# Fitting a minibinder to ribosomal protein uL23

The surface this binder covers is assembled from several pieces of its target: a helix near the N-terminus, the strand that follows, the end of another helix and the C-terminal tail. It mixes aromatic and aliphatic side chains with scattered charges. The target is large ribosomal subunit protein uL23 from Lachnoclostridium phytofermentans, and the binder is a helical protein of 94 residues.

Target sequence: MANLKYYDVILKPIVTEKSMNSMSEKKYSFSVHPEATKTQVKEAVEKMFAGTKVASVNTMNLEGKNRRRGNTSGKTSKTKKAIVQLTADSAEIEIFTGL

Starting binder: SEEMMMELIREFYRMVRRQMSRAKTVEEMKGALFFLIQMVRYLGEDMPDDFRRRIERIREMAEKADSEEDAEKIKKLIEEAIEEVIEERFRRSQ

Computed backbone of the complex, before any changes:
Amino acid sequence: MANLKYYDVILKPIVTEKSMNSMSEKKYSFSVHPEATKTQVKEAVEKMFAGTKVASVNTMNLEGKNRRRGNTSGKTSKTKKAIVQLTADSAEIEIFTGL
Amino acid sequence: SEEMMMELIREFYRMVRRQMSRAKTVEEMKGALFFLIQMVRYLGEDMPDDFRRRIERIREMAEKADSEEDAEKIKKLIEEAIEEVIEERFRRSQ
Repeated sequence: MANLKYYDVILKPIVTEKSMNSMSEKKYSFSVHPEATKTQVKEAVEKMFAGTKVASVNTMNLEGKNRRRGNTSGKTSKTKKAIVQLTADSAEIEIFTGL
Repeated sequence: SEEMMMELIREFYRMVRRQMSRAKTVEEMKGALFFLIQMVRYLGEDMPDDFRRRIERIREMAEKADSEEDAEKIKKLIEEAIEEVIEERFRRSQ
């Protein structure tokens, strides 16, 4: 089905002690659509956060929880985490500063 | 607590407003609006179905926006949606 639009890529920020410590290096963590590619994440960040320039993206599939009872399933995780590194001359993403 | 959640909602709104003011093109303004819409969906996840349908209609309007006037109109609709989430959470904290 349908294209993954850039505004469907980033689902929410991931705010943890570790992710907050990384923000001083312009490194930010997001929950993203499971089908999103690194290129799609980069484009979404640059379009949704004006003035940002992405240097690199690392993604990882997150195993959900072991509560899938009902049926045995060999399916992959339904969540994906993206760690976005901005360039040194990029604007910061300010949505984490109040946390 | 609901008070903390309401404060978080206001902080997200304030932060996104700053990002929108930083935007130089209509497309960049739309990007900030789409992030705000996504935050409202996340924060209003337990609102009734008609609220979610309203948010989807606002997203559709944002997709078609092609001027600063369009973007400002959509921003107002999102602000109304945010106020509704805040009001509902305030009511729950009573």

Every structure and outcome here is computed, and no affinity has been measured. Each candidate adds one or two mutations to the template, meaning the best design so far, and is compared with it.

## Candidate 1: F34→Y/R59→Y

F34→Y/R59→Y leaves the binder's predicted hold on the target far looser. In the template, F34 on helix 2 rests against target Y6 and Y7, while R59 on helix 3 touches Y7 and forms a salt bridge with D8. The mutant cannot be placed with confidence. Tyrosine lacks the charge for that bridge, but either mutation could be responsible.

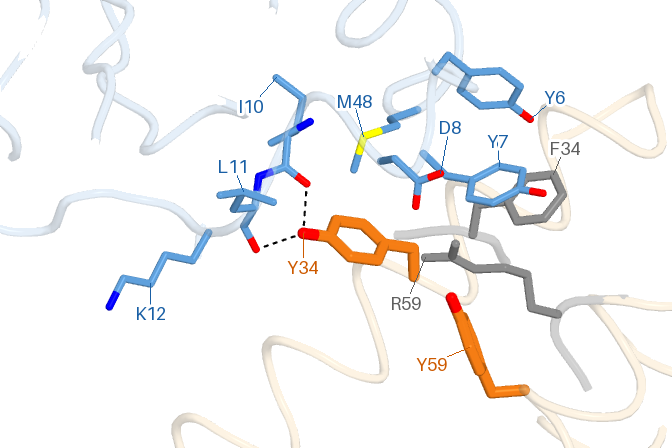
F34→Y/R59→Y near target Y6, Y7 and D8, with old side chains in gray, new ones in orange and target residues in blue. Only one of the repeated predictions is pictured each time, with dashes for its possible hydrogen bonds; the text goes by what most predictions agree on, which may be fewer bonds.

## Candidate 2: R22→Y

Against the template, R22→Y is predicted to make a far better binder. On helix 1, arginine only grazes target A50, A91, E92 and E94. Tyrosine lies against E94 and hydrogen-bonds to it, perhaps because a rigid ring settles more readily than a flexible chain. Binder E11 also gains target G98 and Y42 gains P13, while E28 lets go of A50. This becomes the template.

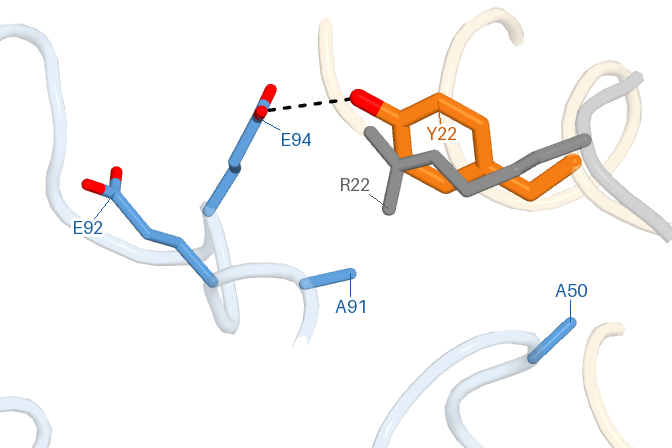
R22→Y beside target A50, A91, E92 and E94.

## Candidate 3: M15→E/L43→Y

M15→E/L43→Y is expected to weaken the complex greatly. On helix 1, M15 touches target I95. Glutamate keeps that contact and hydrogen-bonds to the backbone of E94, but sits near E94's own negative charge, a plausible source of repulsion. The binder shifts, losing the Y22 hydrogen bond and Y42's contact with P13. Neither side chain at position 43, on helix 2, touches the target consistently.

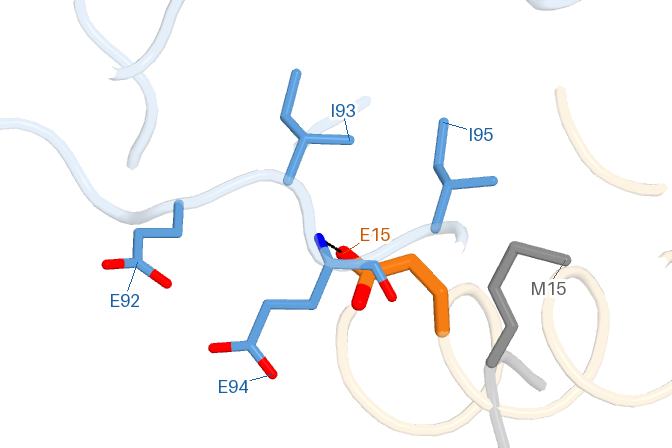
M15→E near target E94 and I95.

## Candidate 4: L8→A/L43→Y

With L8→A/L43→Y, the modelled grip is much looser. L8 on helix 1 leans on target F96, which alanine may be too short to reach. No reliable binding arrangement emerges, and the accompanying mutation at 43 prevents us from blaming alanine alone.

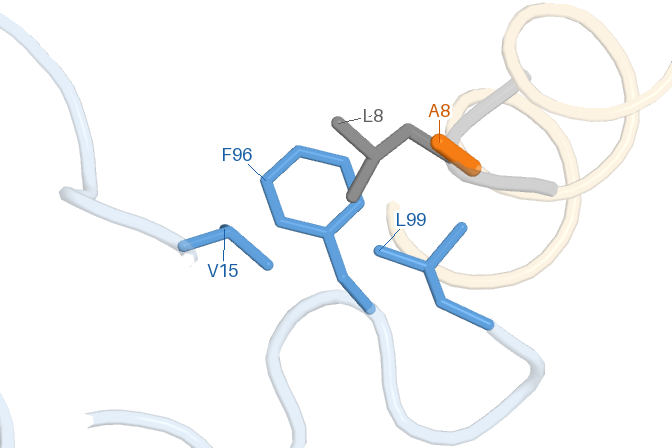
L8→A near target V15, F96 and L99.

## Candidate 5: E72→R

E72→R is predicted to give a far poorer binder than the template. E72, on helix 4, has no lasting contact with the target, yet reversing its charge leaves the binder's placement uncertain. The contacts do not explain this.

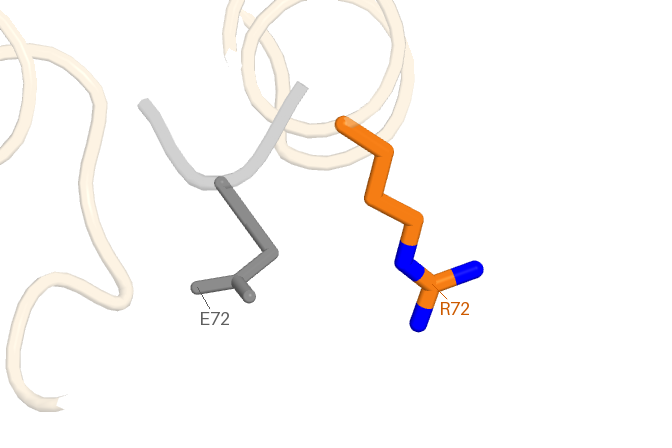
E72→R, with no target residue close enough to draw.

## Candidate 6: Q38→E

Expect Q38→E to weaken the complex sharply. Q38 on helix 2 hydrogen-bonds to the backbone of target I10, and the mutant finds no dependable position. Glutamine's amide can donate a hydrogen bond, whereas charged glutamate can only accept one, so the backbone probably needs a donor here.

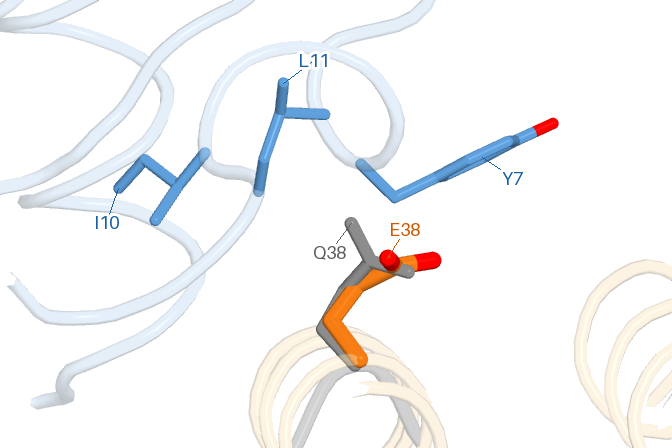
Q38→E laid onto the template's pose, near target Y7, I10 and L11.

## Candidate 7: F35→W

F35→W loosens the predicted hold considerably. F35 on helix 2 nestles against target M48, F49 and I95, a hydrophobic patch well suited to a ring. With tryptophan, the model cannot settle on a complex. The larger ring may be hard to accommodate among this template's side chains.

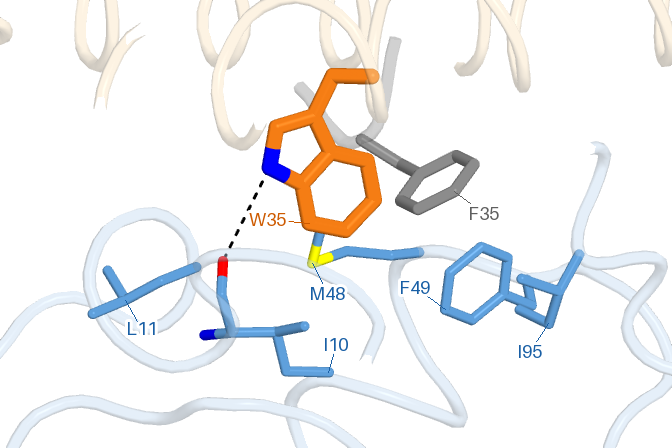
F35→W among target M48, F49 and I95.

## Candidate 8: Y42→F

Compared with the template, Y42→F yields a much poorer predicted binder. Y42 on helix 2 lies across target K12 and P13. Phenylalanine removes only the hydroxyl, yet the placement becomes unreliable. That hydroxyl shows no hydrogen bond to the target, so the reason is unclear.

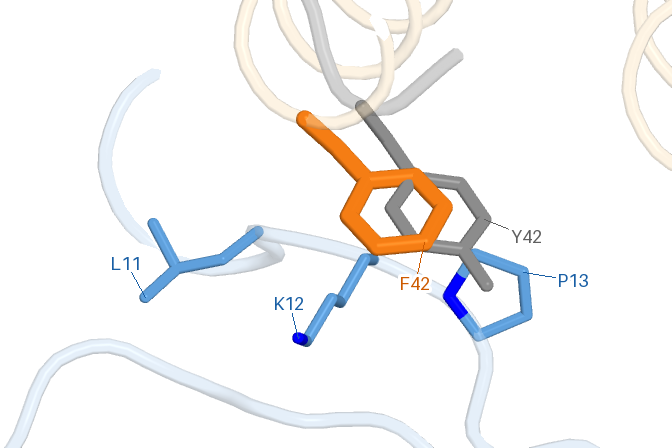
Y42→F beside target L11, K12 and P13.

## Candidate 9: M15→E/M39→Q

M15→E/M39→Q is expected to leave the complex far weaker. Binder M15 touches target I95, and M39 on helix 2 touches P13. Both become polar, and no convincing complex forms in the model. Repulsion between E15 and target E94 is again a suspect, though this pair alone cannot establish it.

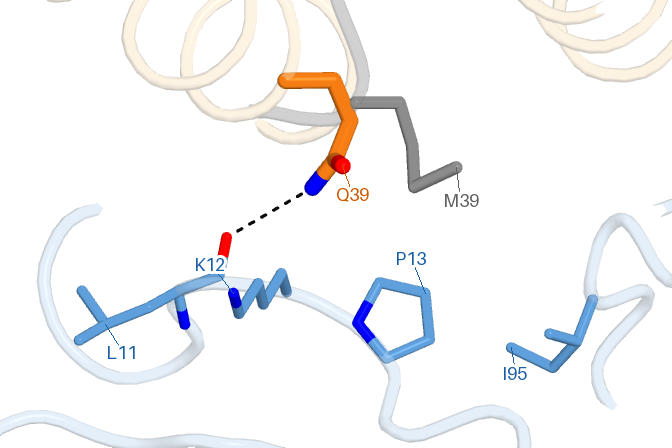
M39→Q near target P13 and I95.

## Candidate 10: A32→F

A32→F makes the computed hold much looser. A32 on helix 2 just brushes target M48. A ring might fill a gap there, but the binder loses any well-defined position, suggesting too little room.

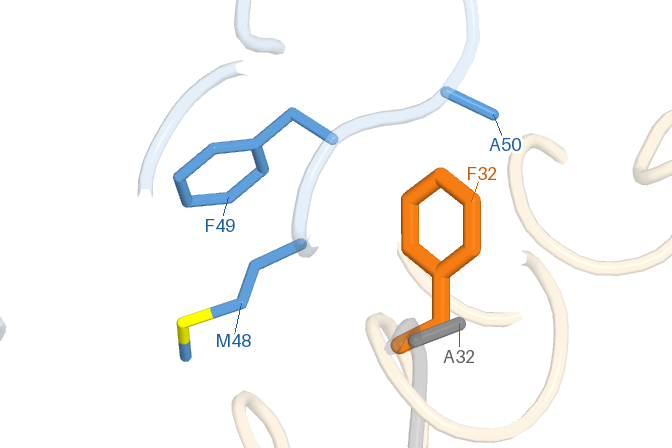
A32→F laid onto the template's pose, near target M48, F49 and A50.

## Candidate 11: M39→Q

Against the template, M39→Q is predicted to produce a better binder. Methionine's contact with target P13 gives way to a hydrogen bond between glutamine and the backbone of F96, which may steady the target's tail. Helix 1 rearranges its contacts too: L8 gains G98, F12 gains F96 and M15 gains E94. Binder E11 loses G98 and Y42 loses P13.

This becomes the template, and it points to M15→E as the trouble in candidate 9.

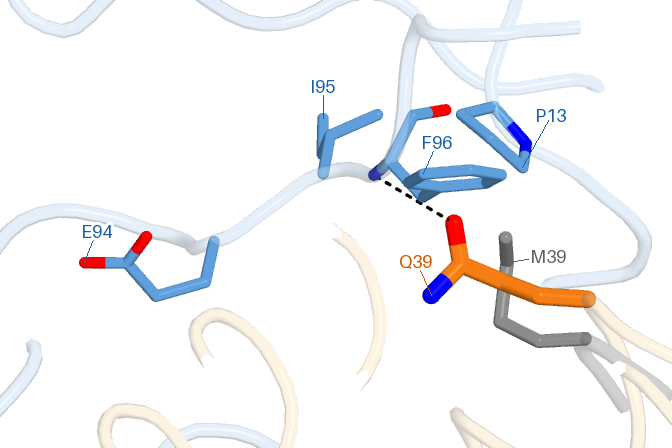
M39→Q near target P13, E94, I95 and F96.

## Candidate 12: F35→L

F35→L should weaken the complex severely, according to the prediction. Binder F35 now sits among target P13, F30, M48 and F49. Leucine is hydrophobic too, but gives no trustworthy placement. This pocket seems to need the breadth of an aromatic ring.

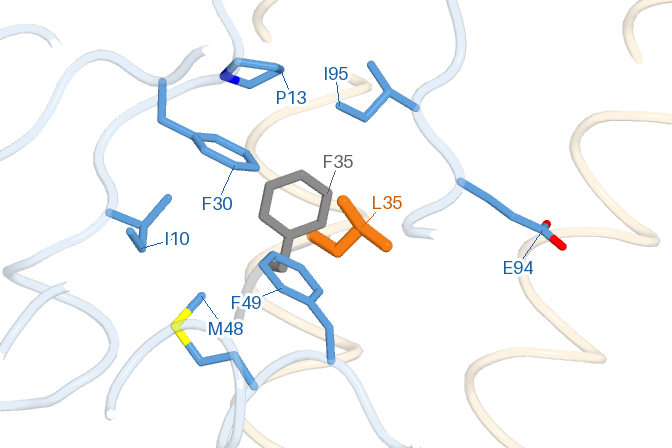
F35→L among target P13, F30, M48 and F49.

## Candidate 13: F12→V

F12→V leaves the predicted grip far looser. Both side chains reach target F96 from helix 1, but with valine other contacts disappear: binder F35 with F30, Y42 with K12 and L43 with L99. The larger phenylalanine may support the packing of the wider interface.

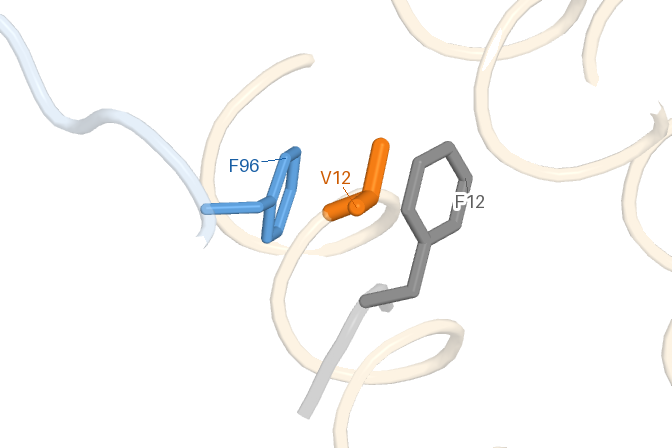
F12→V beside target F96.

## Candidate 14: Y42→W

Relative to the template, Y42→W is modelled as a far poorer binder. Where tyrosine touches target K12, tryptophan spreads across L11, K12 and P13 and hydrogen-bonds to the L11 backbone. Binder Q39 also gains a bond to the E94 backbone.

However, binder L8, R18 and L43 lose their packing against G98, E94 and L99, respectively. Local gains apparently come at the expense of the target's tail.

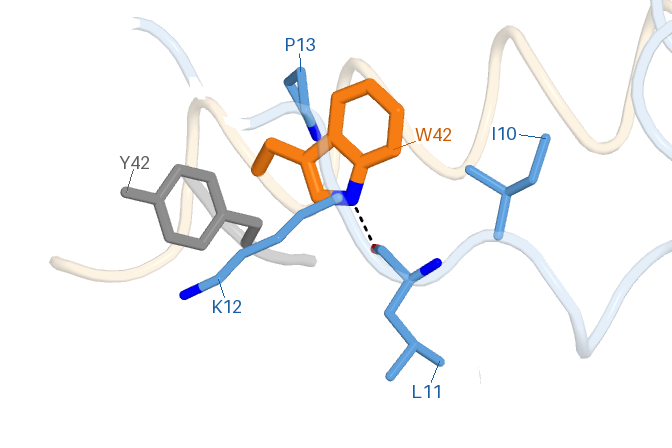
Y42→W against target L11, K12 and P13.

## Candidate 15: G31→W

G31→W is expected to weaken the complex drastically. G31 on helix 2 makes only glancing contact with target Y6, K47 and M48. With tryptophan, the binder cannot be positioned reliably, probably because the helix passes too close for such bulk.

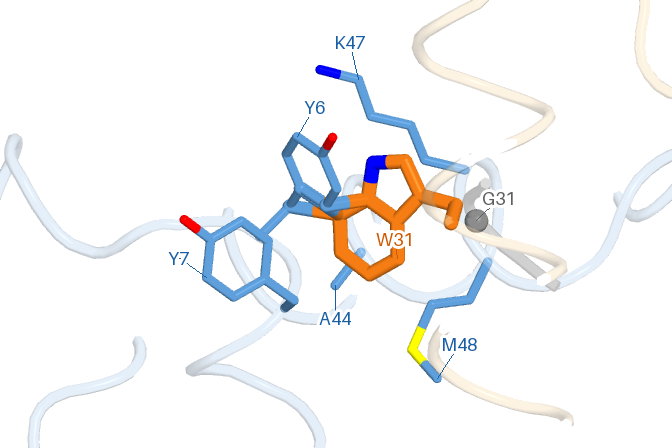
G31→W near target Y6, K47 and M48.

## Candidate 16: F35→W

F35→W, now on the template carrying Q39, leaves the predicted hold about as it was. Tryptophan keeps the contacts with target P13, F30, M48 and F49, adds I10 and hydrogen-bonds to the E94 backbone. Binder Y42 regains P13.

Only position 39 differs from candidate 7, so tolerance for this ring appears to depend on that neighbor. The extra contacts bring no clear advantage, and the template stays.

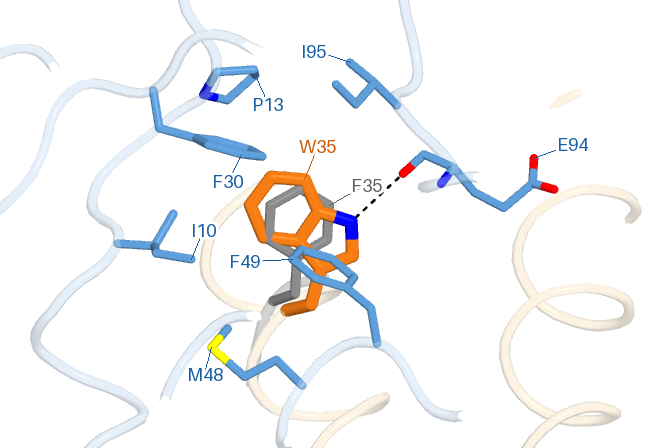
F35→W among target I10, P13, F30, M48, F49 and E94.

## Candidate 17: G31→D

Against the template, G31→D is predicted to make a much poorer binder. Aspartate might pair with nearby target K47, but no credible arrangement results. Since tryptophan also fares badly here, a simple inference is that this spot beside Y6 and M48 has little room for a side chain.

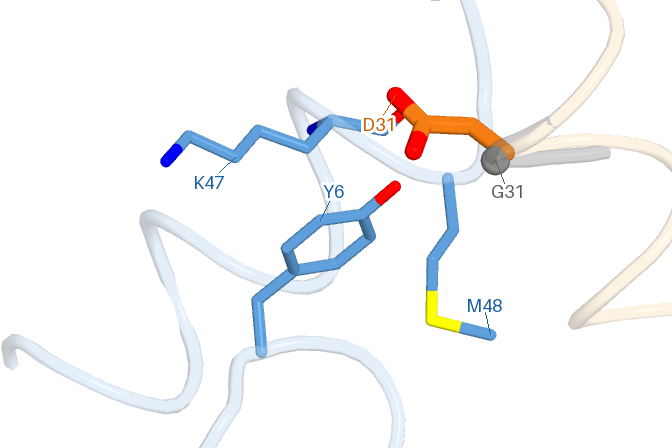
G31→D laid onto the template's pose, near target Y6, K47 and M48.

## Candidate 18: F35→W/R59→K

F35→W/R59→K is expected to strengthen the complex. W35 again adds target I10 to the pocket contacts, and K59 preserves arginine's contact with Y7 and salt bridge with D8. Elsewhere, binder Q19 gains a hydrogen bond to the E94 backbone and R89 reaches L99.

Comparison with candidate 16 suggests lysine tips the balance when W35 is present, though its unchanged contacts do not show why. Both mutations join the template.

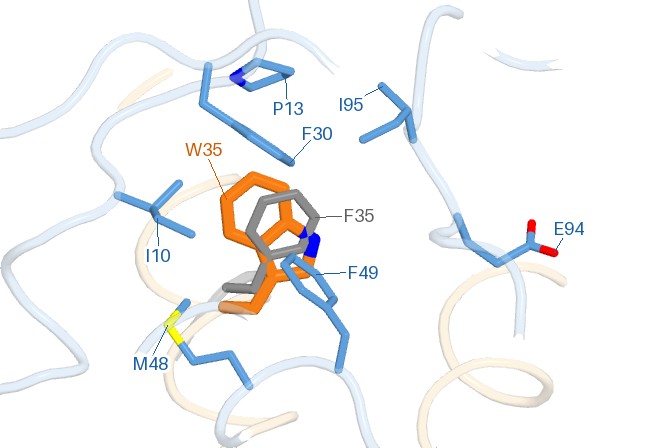
F35→W among target I10, P13, F30, M48 and F49.

## Candidate 19: L43→Y

L43→Y leaves the modelled hold looser. Binder L43 now touches target F96 and L99. Tyrosine keeps both and hydrogen-bonds to the F96 backbone, while binder Y22 gains A91 and I86 gains F96. These additions do not explain the decline, and the template keeps leucine.

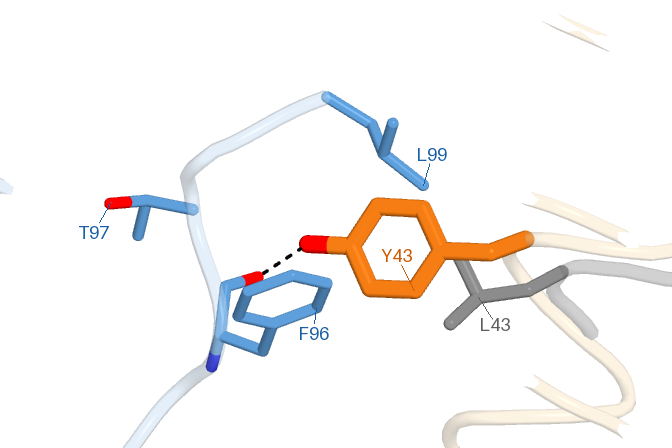
L43→Y near target F96, T97 and L99.

## The resulting design

Candidate 18 is the best overall, carrying R22→Y/F35→W/M39→Q/R59→K. It is predicted to bind far better than the start, with a confidently modelled interface.

Final binder: SEEMMMELIREFYRMVRRQMSYAKTVEEMKGALFWLIQQVRYLGEDMPDDFRRRIERIKEMAEKADSEEDAEKIKKLIEEAIEEVIEERFRRSQ

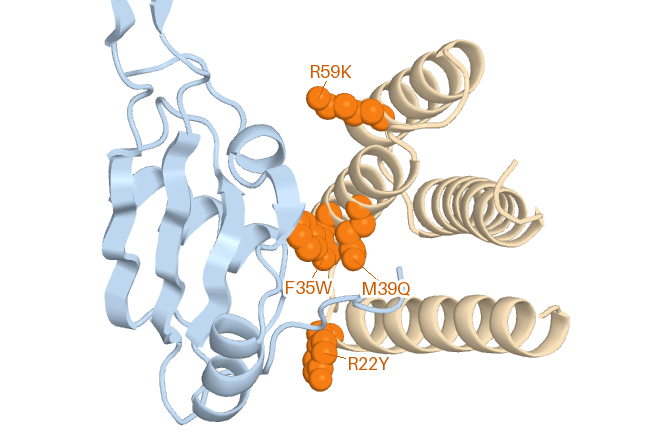
The final complex, with the target in pale blue, the binder in pale orange and side chains that differ from the start as orange spheres.

## What this target wants

The predictions favor an aromatic at binder position 35, in the pocket lined by target I10, P13, F30, M48 and F49. Phenylalanine serves, as does tryptophan alongside Q39. Nearby, they favor Q38 for its bond to the I10 backbone and tyrosine at 42 against K12. At the target's N-terminal helix, the best design uses F34 against Y6 and Y7, E63 hydrogen-bonded to Y7, and a positive charge at 59 paired with D8.

Along the target's tail, the models favor hydrophobic side chains at binder 8, 12, 15 and 43, around F96, G98 and L99, while R18 and Q19 supply polar partners for E94. Y22 and Q39 each improve the prediction, although their original hydrogen bonds do not persist in the final model, where Y22 rests against A50.

The predictions argue against acids at binder 15 and 38, enlarging G31 or A32, shrinking F12 or F35, swapping Y42 for another aromatic, tyrosine at 43 and, for unexplained reasons, arginine at 72. They reward the fit of the whole interface more than extra contacts at any one position.